# Nanobody variants against a DUF493 domain-containing protein

The target was a DUF493 domain-containing protein from Flavobacteriaceae.

Target sequence: MLLFCLEMDKKTEEFYIRLKEELSTTSVWPSEYLYKFIVPTSPKKIEEVENAFDNIGAVIQTKQSKNAKYTSVSINVMMESPEHVIEKYIEVSSIEGIISL

Starting nanobody (VHH), numbered sequentially along the chain: QVQLVESGGGLVQAGGSLRLSCAASGFTLGDYATAWFRRAPGKEREFVAAIARKGGTTYYADSVKGRFTISRDHAKNTVSLQMNSLRPEDTAVYYCAAITANSSYSPLDEFYDYWGQGTRVTVSA

Predicted starting complex, target first:
């Protein structure tokens, strides 16, 4: 249904298209991928990000900002395809206040 | 391996202009989000401007909007900050920083991975 495509803003959709093309043409898969997210500091939000990468051998590191208002979550993980990379971005995109770097 | 070097700082009168440059070696700046931060005497480092990875979207602190312009030159592997209508409160050491980022930037300096040594800008009254 086209409704799901229309709910994603144009800038985000264009980013995913470009990223998929770059990954498909420049990398051999499976390949290691580094995600970096920033969330408002919250045990629940940090857990939601971490849960998206459960059971796939991800190495996860977190770092709080000086005032503890924000947490950076860095994830190093073996991804099977460019589509798998994009799927994870979409999976965490619903977390309120998340910034995907 | 990865190195950022700022240049172009100096002394300038209020109302004047200055152009800072950040040259990268050991990597391609177009693969990172790049930002300028500044530290005024006695103050913490603050965000000034950023340019996103390849798409080139730009972001500015409210205090510099309309006066400063960030740009990237892919051929020279540099990021520049054009600073117009300078004020004494723009006096600071300006730092170039890079972060692994696919779509956005961070306004928080502690999340940036690579930093230059800084270049001093002094704006006299």
């Amino acid at each position: 249904m086209l409704l799901f495509c229309l709910e994603m803003d144009k800038k985000t959709e264009e980013f995913y298209i470009r990223l998929k093309e770059e990954l498909s043409t420049t990398s051999v898969w499976p390949s290691e991928y580094l995600y970096k997210f920033i969330v408002p500091t919250s045990p629940k939000k940090i857990e939601e990000v971490e849960n998206a990468f459960d059971n796939i051998g991800a190495v996860i590191q977190t770092k709080q900002s000086k005032n503890a208002k924000y947490t950076s979550v860095s994830i190093n993980v073996m991804m099977e395809s460019p589509e798998h990379v994009i799927e994870k971005y979409i999976e965490v995109s619903s977390i309120e206040g998340i910034i995907s770097l | 391996q990865v190195q950022l070097v700022e240049s172009g700082g100096g002394l300038v009168q209020a109302g004047g202009s200055l152009r800072l440059s950040c040259a990268a070696s050991g990597f391609t700046l177009g693969d990172y989000a790049t930002a300028w931060f500044r530290r005024a005497p006695g103050k913490e480092r603050e965000f000034v401007a950023a340019i996103a990875r390849k798409g080139g979207t730009t972001y500015y602190a409210d205090s510099v909007k309309g006066r400063f312009t960030i740009s990237r030159d892919h051929a020279k592997n540099t990021v520049s900050l054009q600073m117009n209508s300078l004020r004494p409160e723009d006096t600071a050491v300006y730092y170039c920083a890079a972060i692994t980022a696919n779509s956005s930037y961070s306004p928080l300096d502690e999340f940036y991975d690579y930093w230059g040594q800084g270049t001093r800008v002094t704006v006299s009254a």

All structures and binding outcomes were computed, not measured.

## Round 1: Ser106→Gly

The Ser106→Gly variant was predicted to bind more weakly than the starting design, which served as the template. The swap removed a hydroxyl from CDR3 and allowed the backbone more freedom. Neither binder could be placed reliably on the target, so no contact explained the loss.

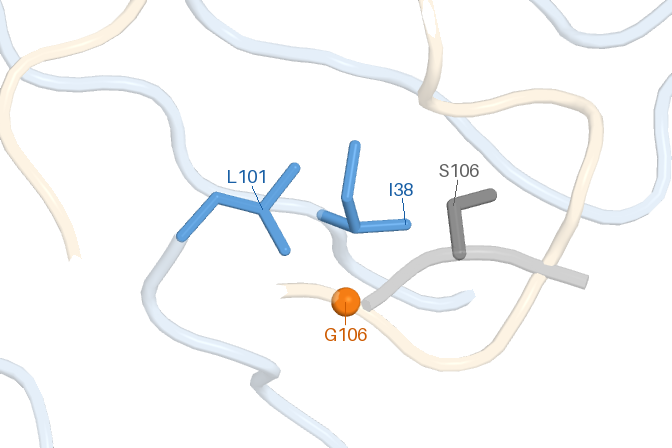
Ser106→Gly with target Ile38 and Leu101, showing the old side chain in gray, the new residue in orange and target residues in blue. Only one of the repeated predictions is pictured each time, with dashes for its possible hydrogen bonds; the text follows the consensus of the predictions, so the two can differ.

## Round 2: Asp113→Ile

Modeling suggested that Asp113→Ile loosened binding relative to the template. A branched hydrocarbon replaced a negative charge in CDR3. The binding mode was uncertain before and after, which left the cause unknown, and Asp113 stayed.

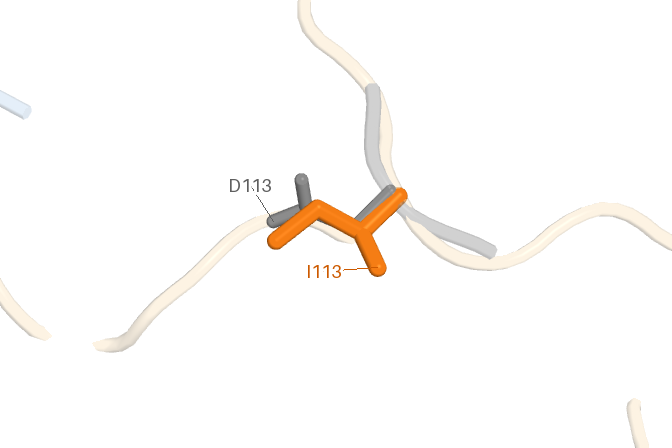
Asp113→Ile, with the old binder laid onto the new pose and no target residue close enough to draw.

## Round 3: Phe111→Leu

For the binder carrying Phe111→Leu, predicted association was disfavored relative to the template. This CDR3 position remained hydrophobic but gave up its aromatic ring. Without a dependable complex, the loss could not be tied to any part of the target.

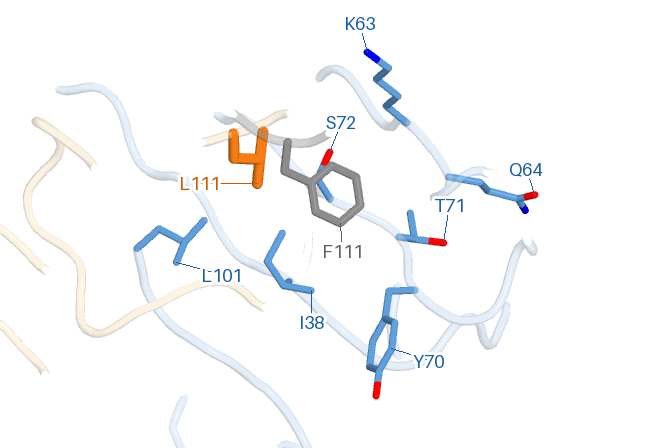
Phe111→Leu with target residues including Ile38, Lys63, Gln64 and Ser72.

## Round 4: Phe111→Met

With Phe111→Met, interaction with the target was expected to be less favorable than for the template. Flexible methionine, like leucine, fell short of phenylalanine, hinting that hydrophobicity alone was not enough here. The binder's placement remained unresolved, and Phe111 was kept.

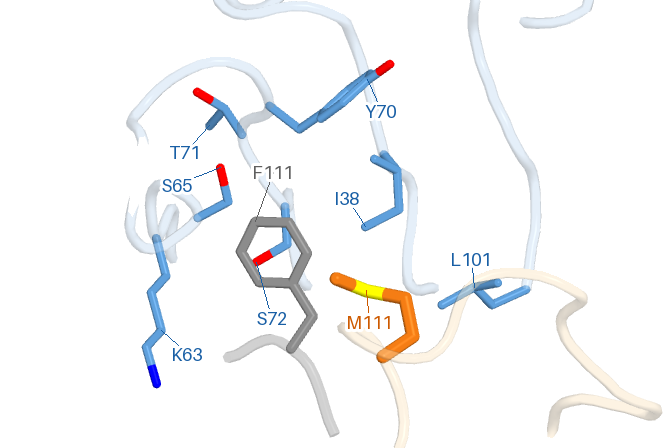
Phe111→Met with target residues including Ile38, Lys63, Ser65 and Ser72.

## Round 5: Tyr105→Phe + Phe111→Asp

Once Tyr105→Phe + Phe111→Asp was introduced, the nanobody became a weaker predicted binder than the template. One CDR3 swap removed a hydroxyl, and the other replaced a ring with a short acid. No trustworthy complex emerged, and their effects could not be separated.

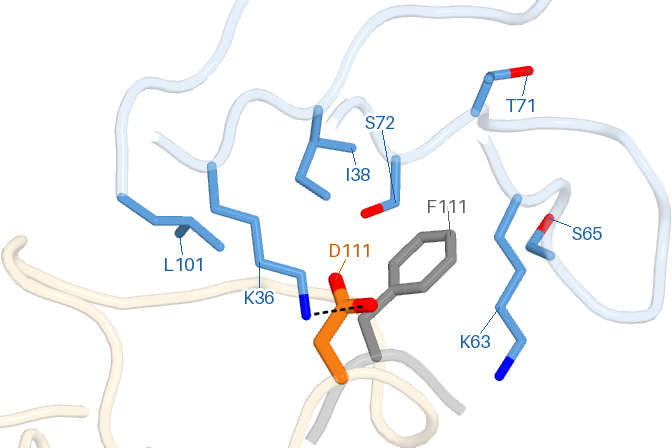
Phe111→Asp with target residues including Lys36, Ile38, Lys63 and Ser65.

## Round 6: Gly55→Leu + Ile99→Leu

Gly55→Leu + Ile99→Leu was predicted to leave the nanobody better able to bind than the template. The complex could now be modeled with confidence. In CDR2, Leu55 lay against target Phe15, Arg18, Leu19 and Glu22, while Leu99 in CDR3 only grazed target Lys36 and Leu101.

Leucine offers a nonpolar surface that glycine lacks, suited to the hydrophobic residues of this helical patch and the carbon stems of its charged ones. That made Leu55 the likelier contributor, although neither swap was tested alone. Both entered the template.

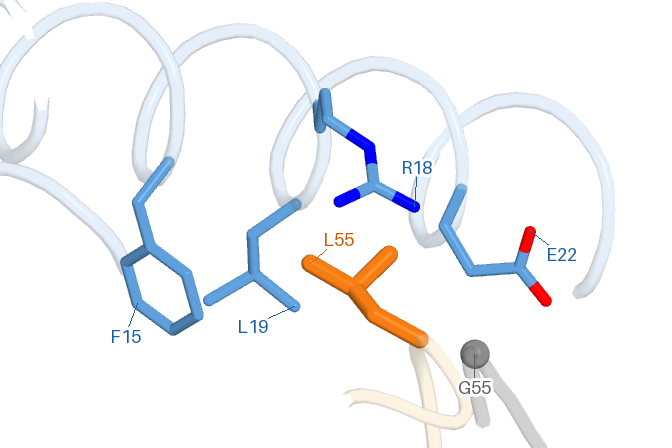
Gly55→Leu with target Phe15, Arg18, Leu19 and Glu22, the old binder laid onto the new pose.

## Round 7: Asn102→Tyr

Against the new template, the Asn102→Tyr variant was predicted to bind far more weakly. Asn102 in CDR3 had rested on target Tyr33 and hydrogen-bonded to the backbone of target Leu34. With tyrosine, the binder no longer had a reliable placement. A compact amide suits an exposed strand backbone, and the much larger ring probably could not reproduce that geometry.

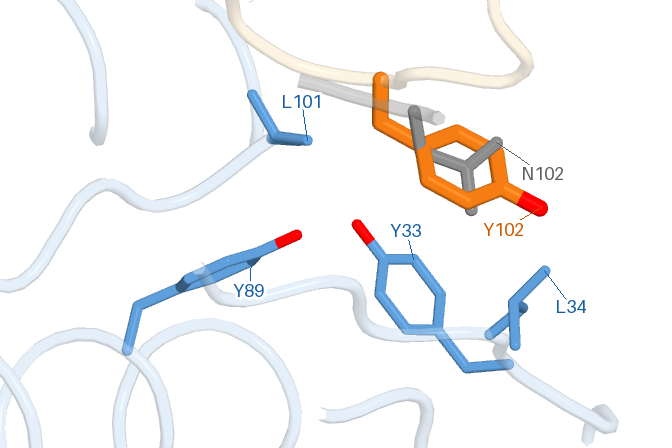
Asn102→Tyr with target Tyr33, Leu34, Tyr89 and Leu101.

## Round 8: Ala101→Tyr + Ser103→Leu

Modeling suggested that Ala101→Tyr + Ser103→Leu greatly loosened binding. In the template's CDR3, Ala101 sat against target Leu101. Binder Ser103 touched target Phe15 and hydrogen-bonded to target Tyr89 and the backbone of target Leu101.

The variant gave no convincing complex and was dropped. Both swaps added bulk and one removed the serine hydroxyl, so crowding or lost hydrogen bonds were possible causes. This round alone could not distinguish them.

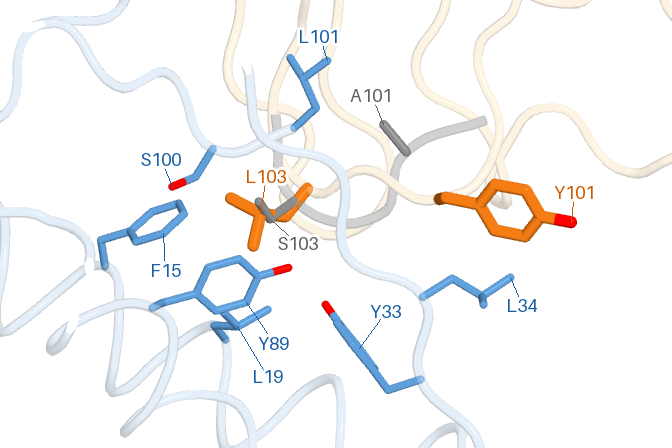
Ala101→Tyr + Ser103→Leu with target residues including Phe15, Leu19, Tyr89 and Leu101.

## Round 9: Thr57→Gln + Glu110→His

For the binder carrying Thr57→Gln + Glu110→His, computed association was strongly disfavored relative to the template. Thr57 in CDR2 had only brushed target Arg18. Glu110 in CDR3 had engaged a target loop, packing against Ser65 and hydrogen-bonding to it and to the Lys66 backbone.

The variant's orientation was uncertain. Losing the carboxylate, a good hydrogen-bond acceptor, seemed the likelier cause, but the pairing left that unproven.

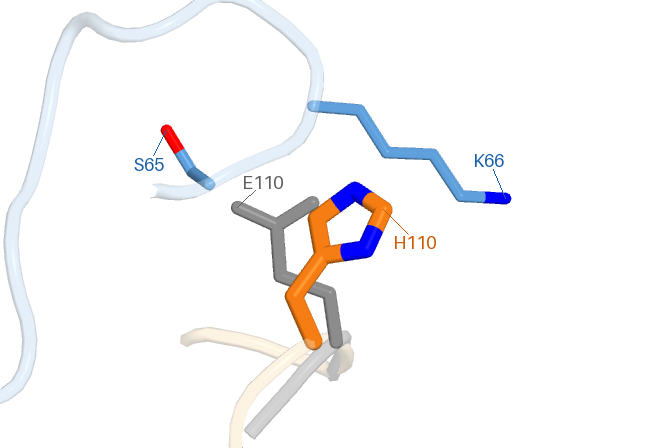
Glu110→His with target Ser65 and Lys66, the variant laid onto the earlier design's pose.

## Round 10: Leu55→His + Thr100→Gln

With Leu55→His + Thr100→Gln, interaction was expected to be disfavored relative to the template. Binder Leu55 had covered the helical patch, while Thr100 in CDR3 lay against target Leu34 and made a backbone hydrogen bond to target Lys36.

The variant could not be positioned reliably. A polar ring may have suited the helix less well, or the longer glutamine may have disturbed the fit along the strand. Neither swap was kept.

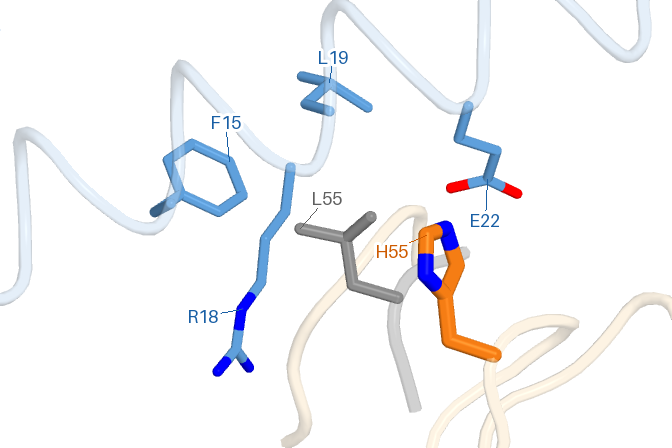
Leu55→His with target Phe15, Arg18, Leu19 and Glu22.

## Round 11: Ser103→Leu

Once Ser103→Leu was introduced alone, the nanobody became a far tighter predicted binder than the template. Serine's hydrogen bonds disappeared, but leucine nestled among target Phe15, Leu19, Tyr89 and Leu101. Filling this largely nonpolar site apparently outweighed the polar contacts given up.

Elsewhere, binder Glu110 gained a backbone hydrogen bond to target Lys63 and packing against Lys66, and binder Phe111 reached target Gln64. Binder Lys54 and Ser106 lost their packing against target Leu19 and Leu101, respectively.

This variant became the template. It also implicated Ala101→Tyr in the round 8 loss, since the two variants differed only by that swap.

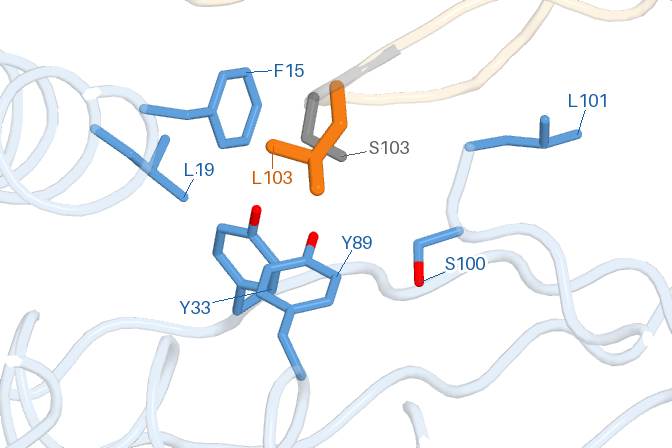
Ser103→Leu with target Phe15, Leu19, Tyr33, Tyr89, Ser100 and Leu101.

## Round 12: Leu55→Phe + Phe111→Met

Leu55→Phe + Phe111→Met was predicted to leave the nanobody less able to bind than the template. Binder Phe55 met the same helical residues as leucine had. Binder Phe111 had spanned target Ile38, Gln64, Ser65 and Ser72, and methionine kept all but Gln64.

New salt bridges, from binder Lys54 to target Glu22 and binder Asp113 to target Lys36, did not compensate. Nor did a backbone hydrogen bond between binder Asn102 and target Leu101. Poorer coverage of the strands by methionine would agree with round 4, though Phe55 may have contributed.

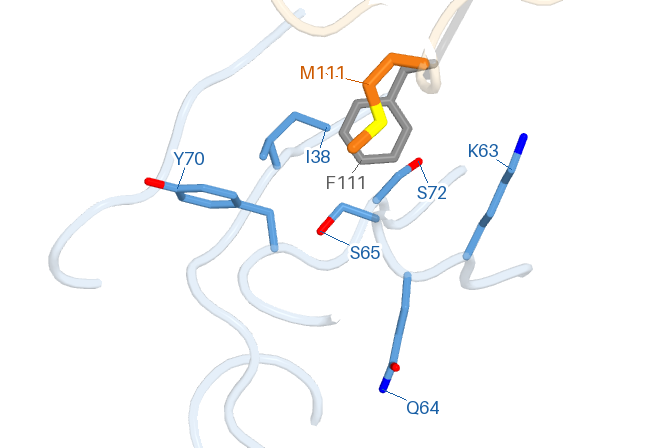
Phe111→Met with target Ile38, Lys63, Gln64, Ser65, Tyr70 and Ser72.

## Round 13: Leu55→Thr

Compared with the template, the Leu55→Thr variant was predicted to bind much more weakly. Leucine's packing against target Phe15, Arg18, Leu19 and Glu22 shrank to a glancing contact with Phe15. Threonine is shorter and more polar, and presumably could not cover the helix face. This single swap was the most direct evidence for keeping Leu55.

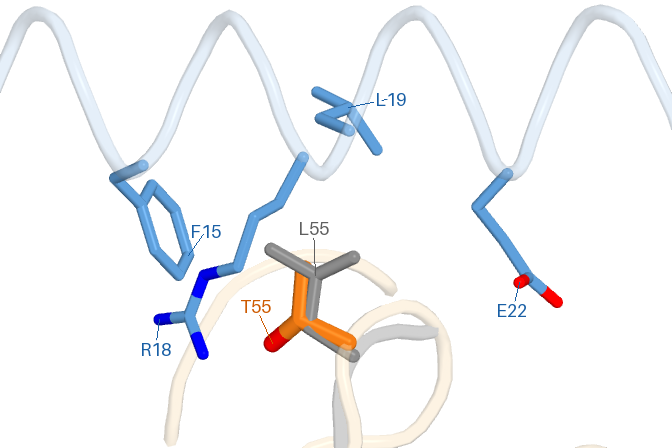
Leu55→Thr with target Phe15, Arg18, Leu19 and Glu22.

## Round 14: Phe111→Met + Asp113→Asn

Modeling suggested that Phe111→Met + Asp113→Asn sharply loosened binding relative to the template. Binder Phe111 had covered the strand surface around target Ile38, whereas binder Asp113 made only marginal contact with target Lys36.

The variant had no well-defined binding mode. Neutralizing an acid near a lysine may have compounded the loss of the ring, but the asparagine swap was never tested alone.

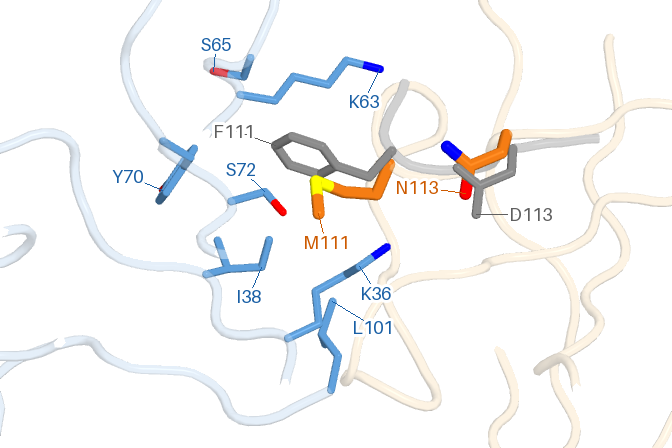
Phe111→Met + Asp113→Asn with target residues including Lys36, Ile38 and Ser72, the variant laid onto the earlier design's pose.

## Round 15: Lys54→Leu

For the binder carrying Lys54→Leu, predicted association was favored over the template. Lys54 in CDR2 had packed against target Glu22 and Leu23. Leucine made only light contact with target Leu19, Glu22, Leu23 and Tyr33, so closer packing did not explain the gain. An uncharged side chain may have been easier to accommodate beside this mostly nonpolar surface. Leu54 was carried into the template.

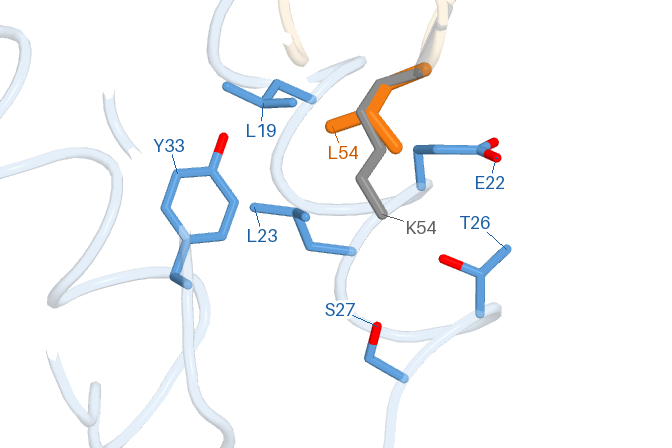
Lys54→Leu with target Leu19, Glu22, Leu23, Thr26, Ser27 and Tyr33.

## Round 16: Leu99→Ser + Ser104→Thr

With Leu99→Ser + Ser104→Thr, interaction was expected to be strongly disfavored relative to the template. Local changes in CDR3 were small: Ser99 still skimmed target Lys36 but no longer target Leu101, and Thr104 lay against that leucine as serine had.

Farther away, binder Leu55 lost its packing with target Leu19, as did binder Leu108 with target Tyr70. Binder Thr100 traded its backbone hydrogen bond to target Lys36 for a side-chain one. A hydrogen bond from binder Asn102 to target Tyr33 and a salt bridge from binder Asp113 to target Lys36 also appeared. The binder may have settled less snugly, though neither swap could be singled out.

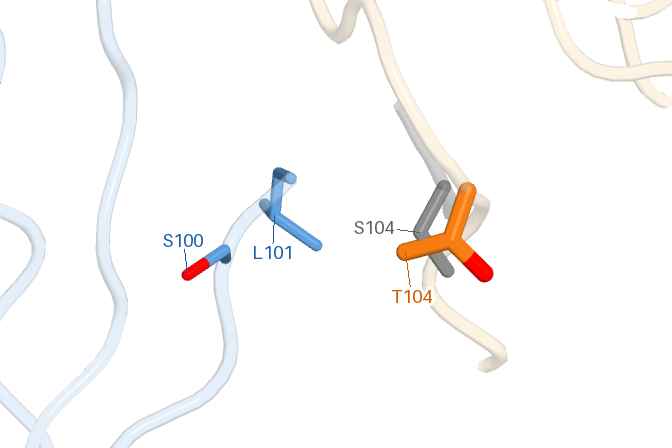
Ser104→Thr with target Ser100 and Leu101.

## Round 17: Leu55→Phe + Asn102→Tyr

Once Leu55→Phe + Asn102→Tyr was introduced, the nanobody became a weaker predicted binder than the template. Binder Phe55 kept leucine's helical contacts except target Leu19. Binder Tyr102 lay against target Leu23, giving up asparagine's contact with target Tyr33 and its hydrogen bond to the Leu34 backbone.

Binder Leu54 gained packing against target Phe15, Leu19 and Glu22, while binder Leu103 lost target Phe15. The missing strand bond was a plausible cost, consistent with round 7, but either swap could have mattered.

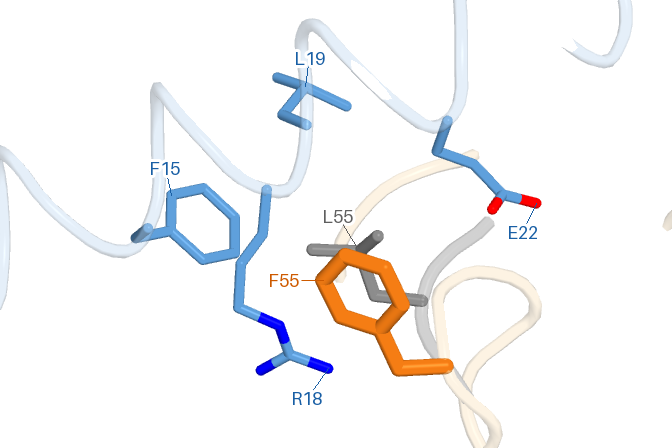
Leu55→Phe with target Phe15, Arg18, Leu19 and Glu22.

## Round 18: Ala101→Gly

Ala101→Gly was predicted to leave the nanobody less able to bind than the template. Without the methyl group, packing against target Leu101 became a faint touch. Binder Glu110 lost its backbone hydrogen bond to target Lys63, and binder Phe111 lost packing against target Lys63 and Gln64.

Binder Leu99 gained packing against target Leu101, and binder Asn102 added hydrogen bonds to target Tyr33 and the Leu101 backbone, but these did not offset the loss. Alanine probably both filled a small space and steadied CDR3.

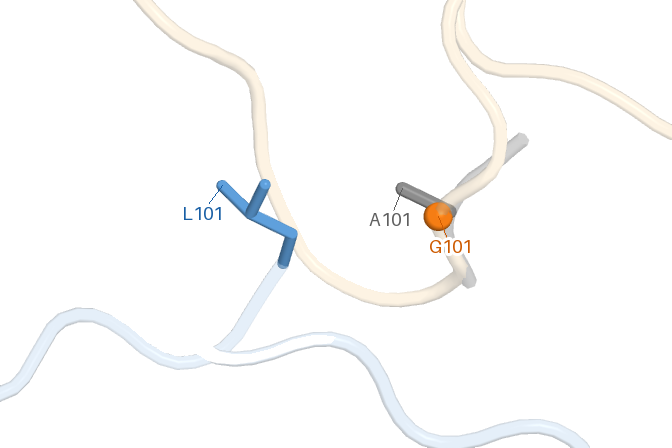
Binder Ala101→Gly with target Leu101.

## Round 19: Leu103→Lys

The Leu103→Lys variant and the template were predicted to bind about equally well. Lysine kept target Phe15 and Tyr89 as partners and exchanged Leu19 and Leu101 for Tyr16 and Ser100. Binder Leu54 and Ser106 picked up target Leu19 and Leu101, respectively, while binder Glu110 lost its backbone hydrogen bond to target Lys63.

Lysine's long carbon stem may have stood in for leucine in a way that serine could not. The template kept Leu103.

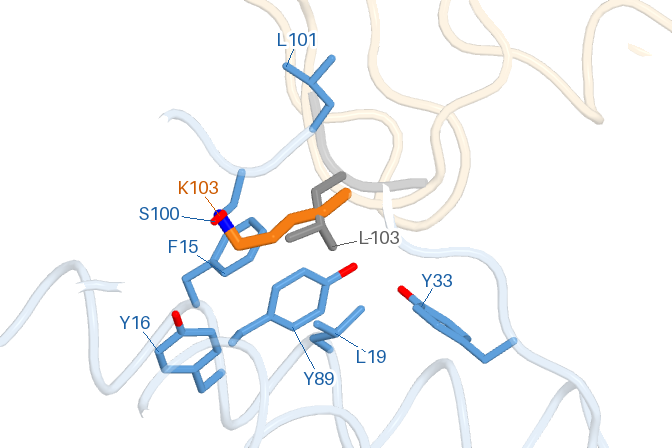
Leu103→Lys with target residues including Phe15, Tyr16, Tyr89 and Ser100.

## The best design

The best design carried Lys54→Leu + Gly55→Leu + Ile99→Leu + Ser103→Leu. It was predicted to bind far better than the starting nanobody, with a confidently modeled interface.

Sequence: QVQLVESGGGLVQAGGSLRLSCAASGFTLGDYATAWFRRAPGKEREFVAAIARLLGTTYYADSVKGRFTISRDHAKNTVSLQMNSLRPEDTAVYYCAALTANLSYSPLDEFYDYWGQGTRVTVSA

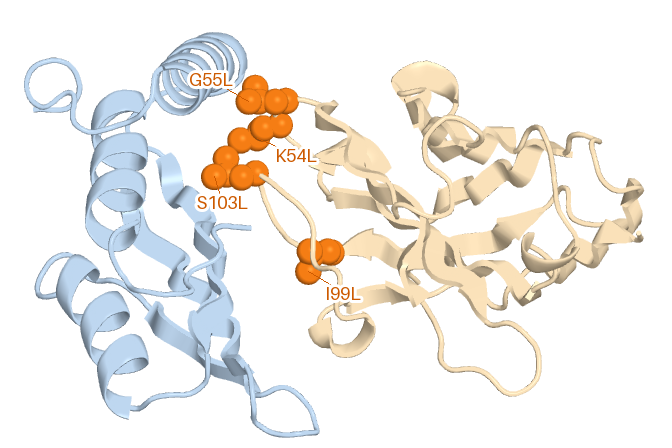
The whole final complex, with the target in pale blue, the binder in pale orange and side chains that differ from the start as orange spheres.

## What this target wants from a binder

The predictions favored aliphatic packing around target Phe15 and Leu19. Leucine did best at binder position 55, where threonine was much poorer and histidine and phenylalanine appeared only in losing pairs. Binder position 103 seemed to need reach and a carbon-rich side chain, since leucine far outdid serine and lysine roughly matched leucine. At binder position 54, leucine was preferred to lysine despite its light contacts.

Near target Tyr33, Leu34, Lys36 and Leu101, the models favored compact CDR3 residues. Binder Thr100 and Asn102 supplied hydrogen bonds to the strand, while binder Ala101 and Ser104 rested against the target's terminal Leu101. Tyrosine at binder position 101 or 102 was costly, and glycine at 101 also lost ground.

Across the target's strands and adjoining loop, the favored design used Phe111 against target Ile38, Lys63, Gln64, Ser65 and Ser72. Binder Glu110 hydrogen-bonded to target Lys63 and the Lys66 backbone, and binder Leu108 met target Tyr70. Every variant that replaced Phe111 did worse, whereas support for keeping binder Leu99, Thr100, Ser104 and Glu110 came from contacts and paired swaps only. Overall, the predictions favored preserving this packing and disfavored trading it for extra salt bridges or hydrogen bonds.